# Substitutions in a helical minibinder against an NlpC/P60 protein

The starting design is an 81-residue minibinder whose two helices lie along the helical N-terminal region of its target, an NlpC/P60 domain-containing protein from Flavobacteriaceae. All structures here are computer models, and effects on binding are predicted from them, not measured.

Target sequence: MNRKLLLLILILSFITFRYCTQGKSENSKENVSENSQVLKVDKLLKVANSYKGVAYRAGGTSRKGMDCSGLVNTSFKQINVSLPRSSKAMSTHGKAIDLNEVQIGDLLFFDIARLKGGVNHVGLVTSTSNGNIQFIHSTTSKGVIVSSMNEAYWKKEFVKAKRIL

Starting binder: SKRLEKRLRILQIQYHMALILIVMALEEIEEAEKNNDPKDTKEYKALLKFLMRELKEVIKEMIQTMKMIRIIERMEAESNQ

Folding the sequences together gives this model.
Amino acid sequence: MNRKLLLLILILSFITFRYCTQGKSENSKENVSENSQVLKVDKLLKVANSYKGVAYRAGGTSRKGMDCSGLVNTSFKQINVSLPRSSKAMSTHGKAIDLNEVQIGDLLFFDIARLKGGVNHVGLVTSTSNGNIQFIHSTTSKGVIVSSMNEAYWKKEFVKAKRIL
Amino acid sequence: SKRLEKRLRILQIQYHMALILIVMALEEIEEAEKNNDPKDTKEYKALLKFLMRELKEVIKEMIQTMKMIRIIERMEAESNQ
């Protein structure tokens, strides 16, 4: 076979192989959506964790200071997801999730001191390893920290969990 | 994940195919230059440029696929699932 013709046939075979394997399997709605969700959750957690140690500030949404819903609102903005500014309004969004089904990226809502208004605090789940649900949130006393649902205080104040993503 | 590992194996095959084709194109360029054939030299150099671009794209896709695999493995380690 002519060497030039052989090379062209092999190049065409390569192109065909590339095209066929790039088809429906990788670009399907389900695969693109799944990949997008994985990347969104990864970025969300990285952004939220980068705020560890930021001081509390009522109404704050920046490294100069953050409140509980400010941390969550700002973190979700980085993945192009808009949420209401208050924890109470946030708590009406997303899919209701039982505590035993909570996943990384879910929101936990609390009623600190059981004040009459209901939900008044929010945290973002960062780990569920070994049944230990950990969440990042901004607290008045310590700013942005990670706490655990194994602590009696947070378990007692818990109201509901929501999945936005 | 099984889907992403299969994708990575397919990309590895494409990587090796691209390398073989690049070597063949380089050999044809050398032969065409030896024979003082500027038309074939130009044609094979164009094919080489195309193959180099495709190899670069395969490598980018391999890197992205490996990143996705690592992200999923990290998230599974941080989860009960």
């Amino acid at each position: 076979m002519n060497r030039k013709l052989l090379l062209l046939i092999l190049i065409l075979s390569f192109i065909t192989f590339r095209y066929c394997t790039q088809g429906k399997s990788e670009n399907s709605k389900e695969n693109v959506s799944e990949n997008s969700q994985v990347l969104k959750v990864d970025k969300l957690l990285k952004v939220a964790n980068s705020y560890k140690g930021v001081a509390y500030r009522a109404g704050g949404t920046s490294r100069k200071g953050m409140d509980c819903s400010g941390l969550v609102n700002t973190s979700f903005k980085q993945i192009n997801v808009s949420l209401p500014r208050s924890s109470k309004a946030m708590s009406t969004h997303g899919k209701a999730i039982d505590l035993n089904e909570v996943q990384i990226g879910d929101l936990l809502f609390f009623d600190i001191a059981r004040l009459k208004g209901g939900v008044n605090h929010v945290g973002l789940v960062t780990s569920t390893s070994n049944g230990n649900i950990q969440f990042i949130h901004s607290t008045t006393s310590k700013g942005v920290i990670v706490s655990s649902m194994n602590e009696a205080y947070w378990k007692k104040e818990f109201v509901k969990a929501k999945r936005i993503l | 994940s099984k889907r992403l590992e299969k994708r990575l194996r397919i990309l590895q095959i494409q990587y090796h195919m691209a390398l073989i084709l690049i070597v063949m194109a380089l050999e044809e360029i050398e032969e065409a230059e030896k024979n003082n054939d500027p038309k074939d030299t130009k044609e094979y150099k164009a094919l080489l440029k195309f193959l180099m671009r495709e190899l670069k794209e395969v490598i980018k896709e391999m890197i992205q696929t490996m990143k996705m695999i690592r992200i999923i493995e990290r998230m599974e380690a941080e989860s009960n699932q």

Binder I10, I13, M17, A18, L21 and M24 in helix 1, with Y44, L47, F50 and L51 in helix 2, cover a hydrophobic stretch from target L7 to F17. Acidic binder side chains pair with target R3, K4 and R18. Farther along helix 2, binder M68, I71, I72 and M75 meet the target helix around V38, and the binder's C-terminal end reaches target I104 and the segment from S127 to N130. Each trial is compared with the reference, the best design so far, which is initially this one.

Trial 1. With V58I and I71P together, predicted affinity decreases. Binder I58 keeps the contact with target R18 and adds F14, but P71 loses the isoleucine's packing against target V38 and D42. The nearby salt bridge from binder R74 to target D42 also disappears. Proline cannot donate a backbone hydrogen bond, so it may disturb this part of helix 2. Neither substitution is kept.

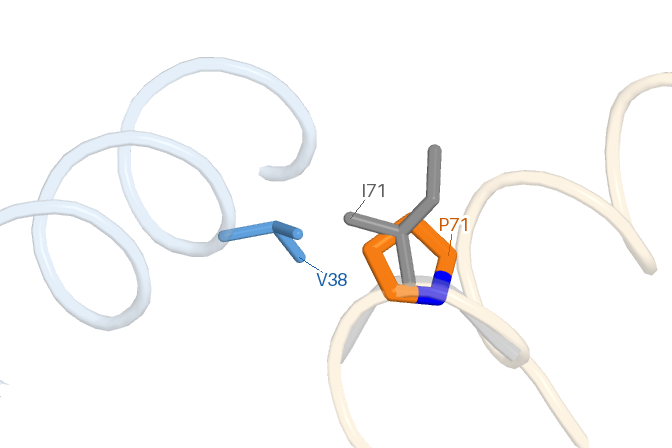
I71P near target V38, with the old binder laid onto the new pose, the old side chain gray, the new one orange and the target residue blue. Each close-up shows one of several predicted models, with close polar atoms joined by dashes; a bond that most other predictions lack is treated as absent in the text.

Trial 2. V58I alone leaves predicted binding unchanged. The larger side chain again touches target F14 as well as R18, while binder L51 trades target I11 for F14. Because this substitution is neutral by itself, the proline is the likely cause of the loss in trial 1. The starting design remains the reference.

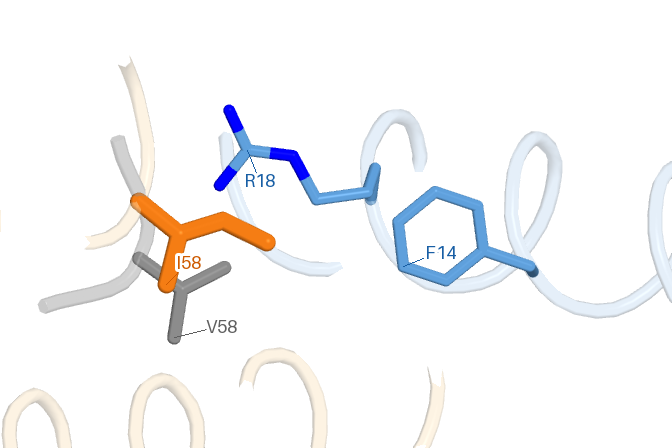
V58I beside target F14 and R18.

Trial 3. E28M with R74K comes out about level in the prediction. In helix 1, M28 gives up the salt bridge to target R3 but lies against R3, K4 and L7. In helix 2, K74 loses both the arginine's salt bridge to target D42 and its proximity to the like-charged K46. Binder E31 now pairs with target R3, so gains and losses may cancel.

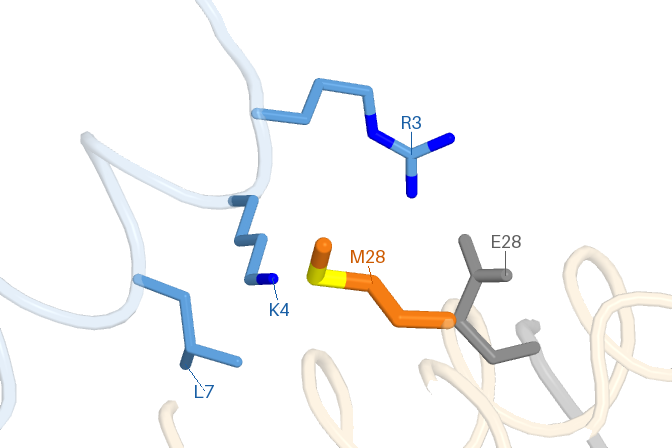
E28M with target R3, K4 and L7.

Trial 4. The pair E54M and E78S makes no appreciable difference in silico. Binder M54 still rests on target F14 but cannot form a salt bridge with R18. S78 touches target T128, whereas the glutamate packed against I104 and hydrogen-bonded to S127 and the T128 backbone. Neither glutamate appears essential, in the first case perhaps because binder E61 also pairs with target R18.

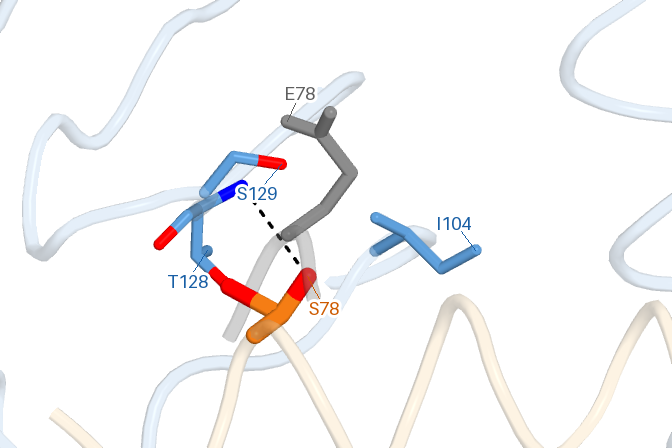
E78S near target I104, T128 and S129, with the old binder superposed on the new pose.

Trial 5. After E43D and N80G, predicted affinity holds steady. The shorter D43 no longer reaches target K4, which has another partner in binder D40. In the binder's terminal loop, G80 only grazes target S129 and N130, replacing hydrogen bonds to T128 and N130. These peripheral polar contacts seem to contribute little.

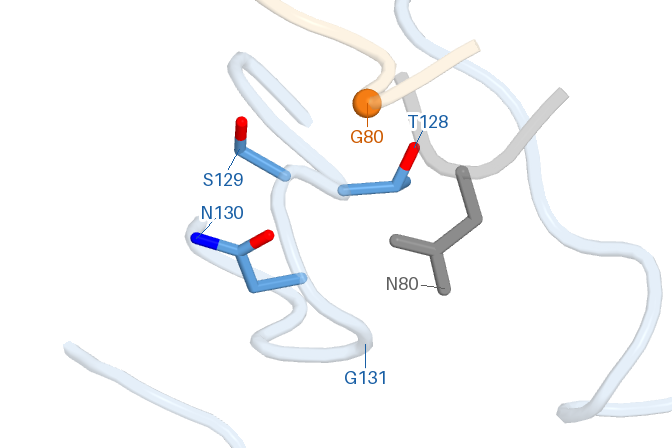
N80G alongside target T128, S129, N130 and G131.

Trial 6. F50M performs much like the reference in silico. The phenylalanine in helix 2 packed against target I15, while the methionine just brushes I11 and I15. New contacts from binder L51 to target F14 and from binder E54 to target I15 may compensate for the missing ring.

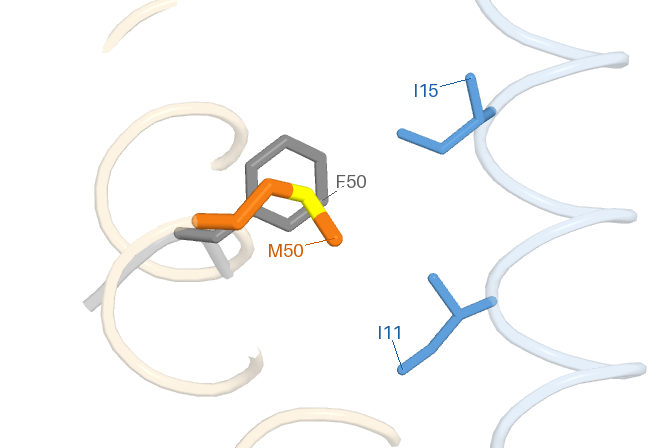
F50M beside target I11 and I15.

Trial 7. I13W and N80Y leave the modelled interface about as favorable as before. Binder W13 rests on target F17, as the isoleucine did. Y80 exchanges the hydrogen bonds to target T128 and N130 for packing against D42, L45 and I104 and hydrogen bonds to D42 and N49. The contacts do not explain why this added packing brings no gain, and the reference is still the starting design.

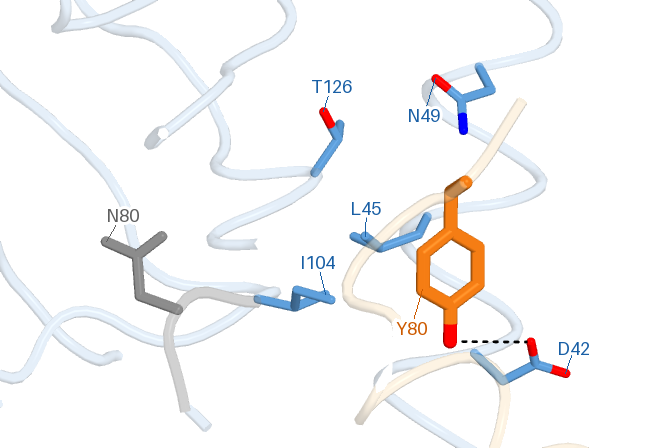
N80Y with target D42, L45, N49, I104 and T126, the old binder overlaid on the new pose.

Trial 8. With E78L, predicted affinity increases greatly. Near the end of helix 2, the leucine retains the contact with target I104 and the backbone hydrogen bond with T128. It also packs against target S127, now hydrogen-bonds to it through the binder's backbone, and adds a backbone-to-backbone bond with S129. A nonpolar side chain probably sits beside I104 without the cost of stripping water from a carboxylate, letting the two backbones settle together. Serine also removed the charge, in trial 4, yet that design gained nothing, which suggests that hydrophobic bulk matters. E78L is carried forward in the new reference.

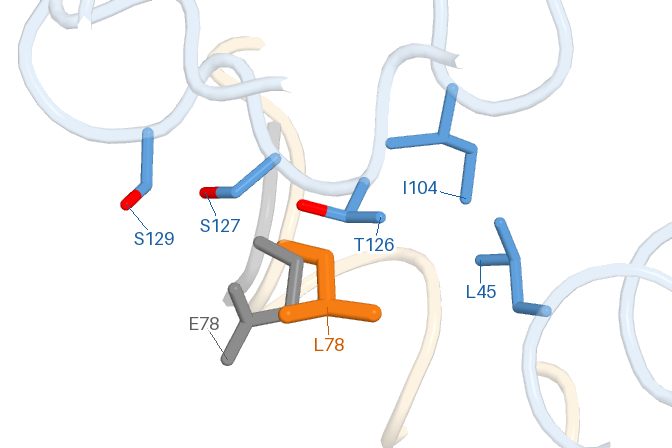
E78L among target L45, I104, T126, S127 and S129.

Trial 9. F50Y combined with N80Y comes out far behind in the prediction. Binder Y50 preserves the contact with target I15. Y80 has no stable partner, whereas N80 in the reference lightly touches target T128, S129 and N130. Binder M75 also loses the contacts it has in the reference with target V38, D42 and I104, a plausible source of the decline. N80Y was tolerated in trial 7, so its effect may depend on residue 78, but F50Y cannot be excluded. Both are dropped.

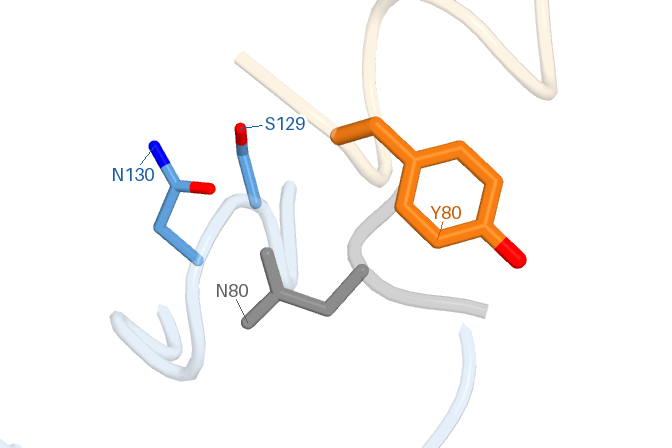
N80Y near target S129 and N130, with the old binder laid onto the new pose.

Trial 10. Predicted binding is unchanged by L47M and S79N. Binder M47 adds target L7 to the leucine's partners, L8 and I11. Where S79 made only glancing contact, N79 packs against target Q103 and I104 and hydrogen-bonds to T128 and the I104 backbone. Extra hydrogen bonds need not help, since they often replace bonds to water.

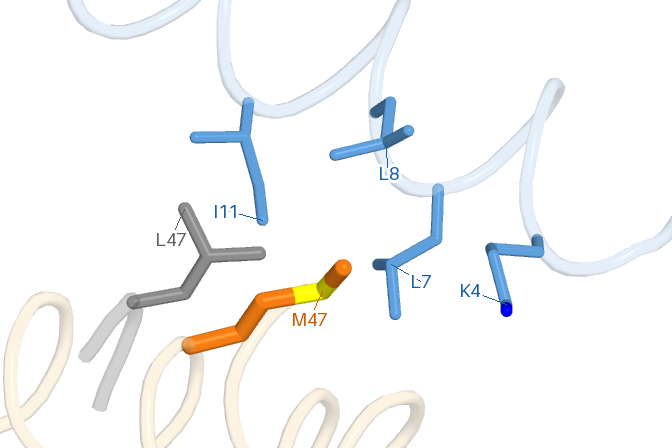
L47M with target K4, L7, L8 and I11.

Trial 11. Y44E with E54Q roughly matches the reference in silico. The tyrosine lay against target K4 and L7, while E44 scarcely reaches K4. Binder Q54 stays on target F14 but loses the salt bridge to R18. As in trial 4, the charge at position 54 appears dispensable.

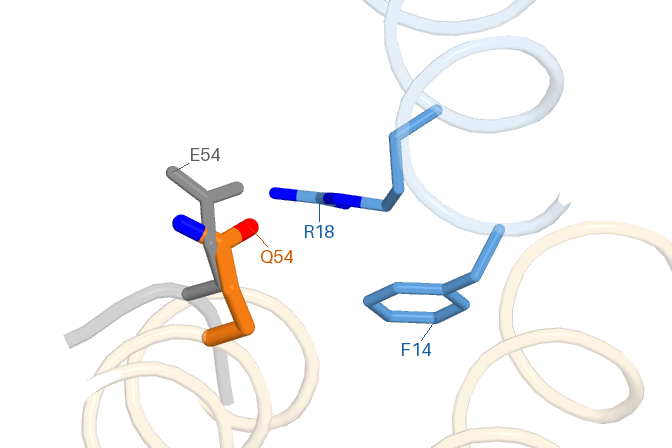
E54Q beside target F14 and R18.

Trial 12. A18L and E28D produce no clear change in predicted affinity. Both helix 1 positions keep their roles: L18 meets target F14, and D28 preserves the packing and salt bridge with target R3, which also pairs with binder E27. This face evidently accommodates a larger nonpolar residue and a shorter acid.

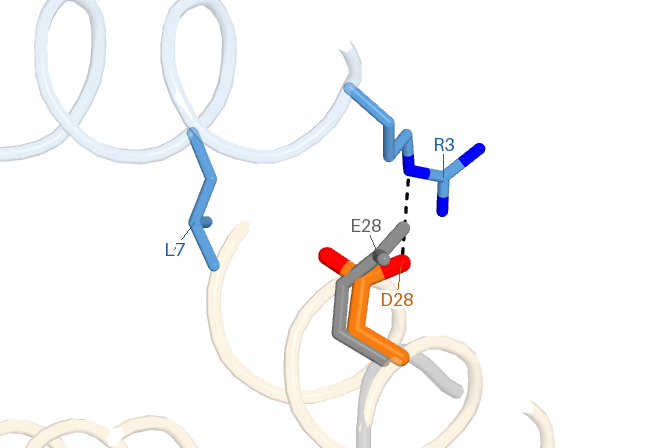
E28D near target R3 and L7.

Trial 13. With I71E and M75I, the modelled interface deteriorates sharply. Binder E71 loses the contact with target D42, and I75 touches only target K43 in place of V38, V41, D42 and I104. The pose shifts, and binder R3 loses its contacts with target E26, N31 and N35. The new acid may be repelled by target D42, and the β-branched isoleucine may fit poorly where a flexible methionine lay. The two effects cannot be separated, and neither substitution is retained.

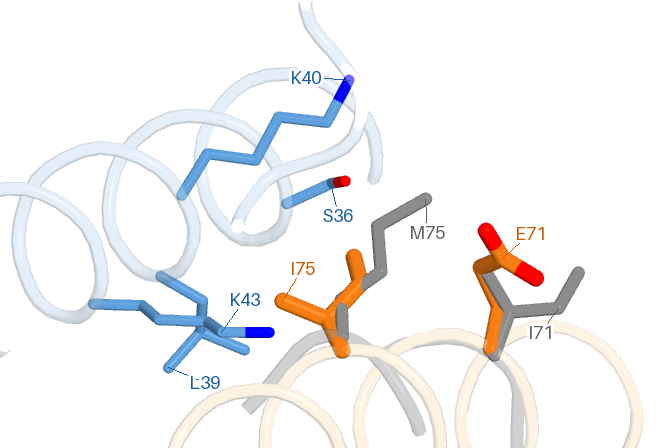
M75I and I71E with target S36, L39, K40 and K43, the old binder superposed on the new pose.

Trial 14. Q14F plus E28Y finishes even with the reference in the prediction. The new binder phenylalanine packs against target F14, F17 and R18 but forfeits the glutamine's hydrogen bonds to R18 and T21, and binder I10, I13 and M17 lose contact with target F17. Y28 replaces the salt bridge to target R3 with a hydrogen bond to its backbone and also reaches L7. The rings seem to redistribute contacts without net benefit.

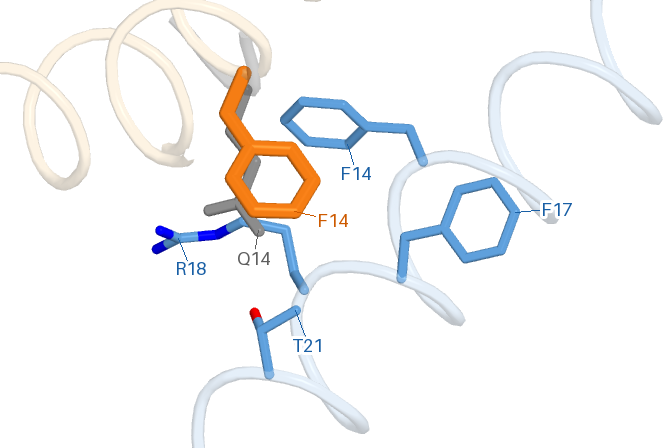
Binder Q14F among target F14, F17, R18 and T21.

Trial 15. On its own, L47M leaves predicted affinity essentially the same. As in trial 10, the methionine spans target L7, L8 and I11, and binder F50 gains contact with target I11. Leucine probably covers this patch well enough already. The reference still carries only E78L.

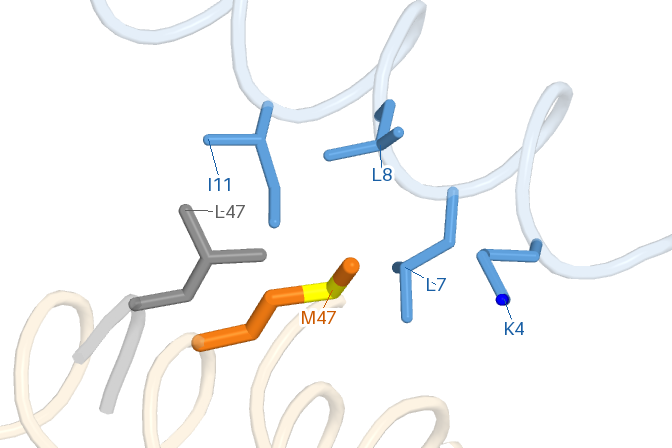
L47M beside target K4, L7, L8 and I11.

Trial 16. The design with L4F and M75L outperforms the reference in silico. Near the start of helix 1, F4 packs against target N35, where L4 had no stable contact. L75 keeps target V41, D42 and I104 while releasing V38, and binder R3 gains a salt bridge to target E34. The ring may extend the interface, and leucine, which favors helices and is less flexible than methionine, may fill its site at a lower entropic cost. Neither substitution is tested alone, so the credit cannot be divided. Both are kept.

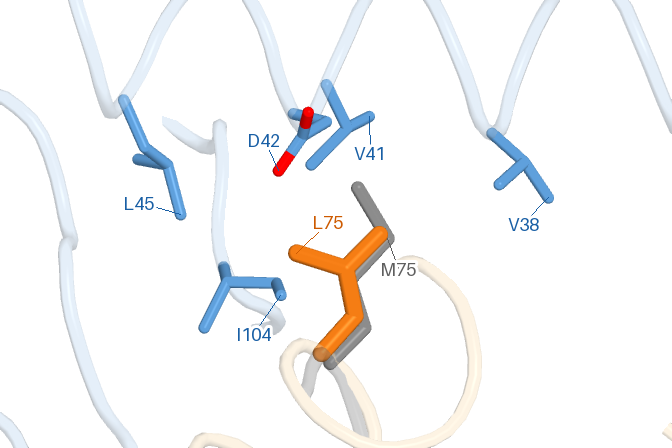
M75L with target V38, V41, D42, L45 and I104.

The best design overall carries L4F, M75L and E78L. It comes out far ahead of the start in the prediction, and its interface is modelled with confidence.

Final binder: SKRFEKRLRILQIQYHMALILIVMALEEIEEAEKNNDPKDTKEYKALLKFLMRELKEVIKEMIQTMKMIRIIERLEALSNQ

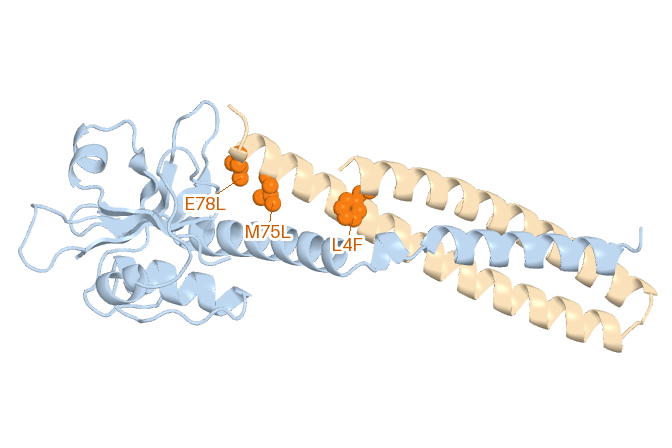
The final complex, with the target pale blue, the binder pale orange and the side chains that differ from the start as orange spheres.

Against this target, the predictions favor nonpolar side chains toward the end of helix 2, facing target V41, D42, I104 and S127. The clearest preference is for leucine at binder position 78, with its backbone bonded to target T128 and S129. Position 75 suits leucine or methionine, position 71 is best left as isoleucine, and phenylalanine at 4 is favored in combination with L75.

Binder positions 10, 13, 17, 18, 21, 24, 47, 50 and 51 supply the hydrophobic cover for the target's N-terminal helix. The larger side chains tried there bring no predicted gain, and individual salt bridges from binder 28, 43 and 54 appear replaceable. The predictions argue against proline at 71, glutamate at 71 together with isoleucine at 75, and paired tyrosines at 50 and 80. Each of these accompanies lost packing around target V38 and D42, which a design should aim to preserve.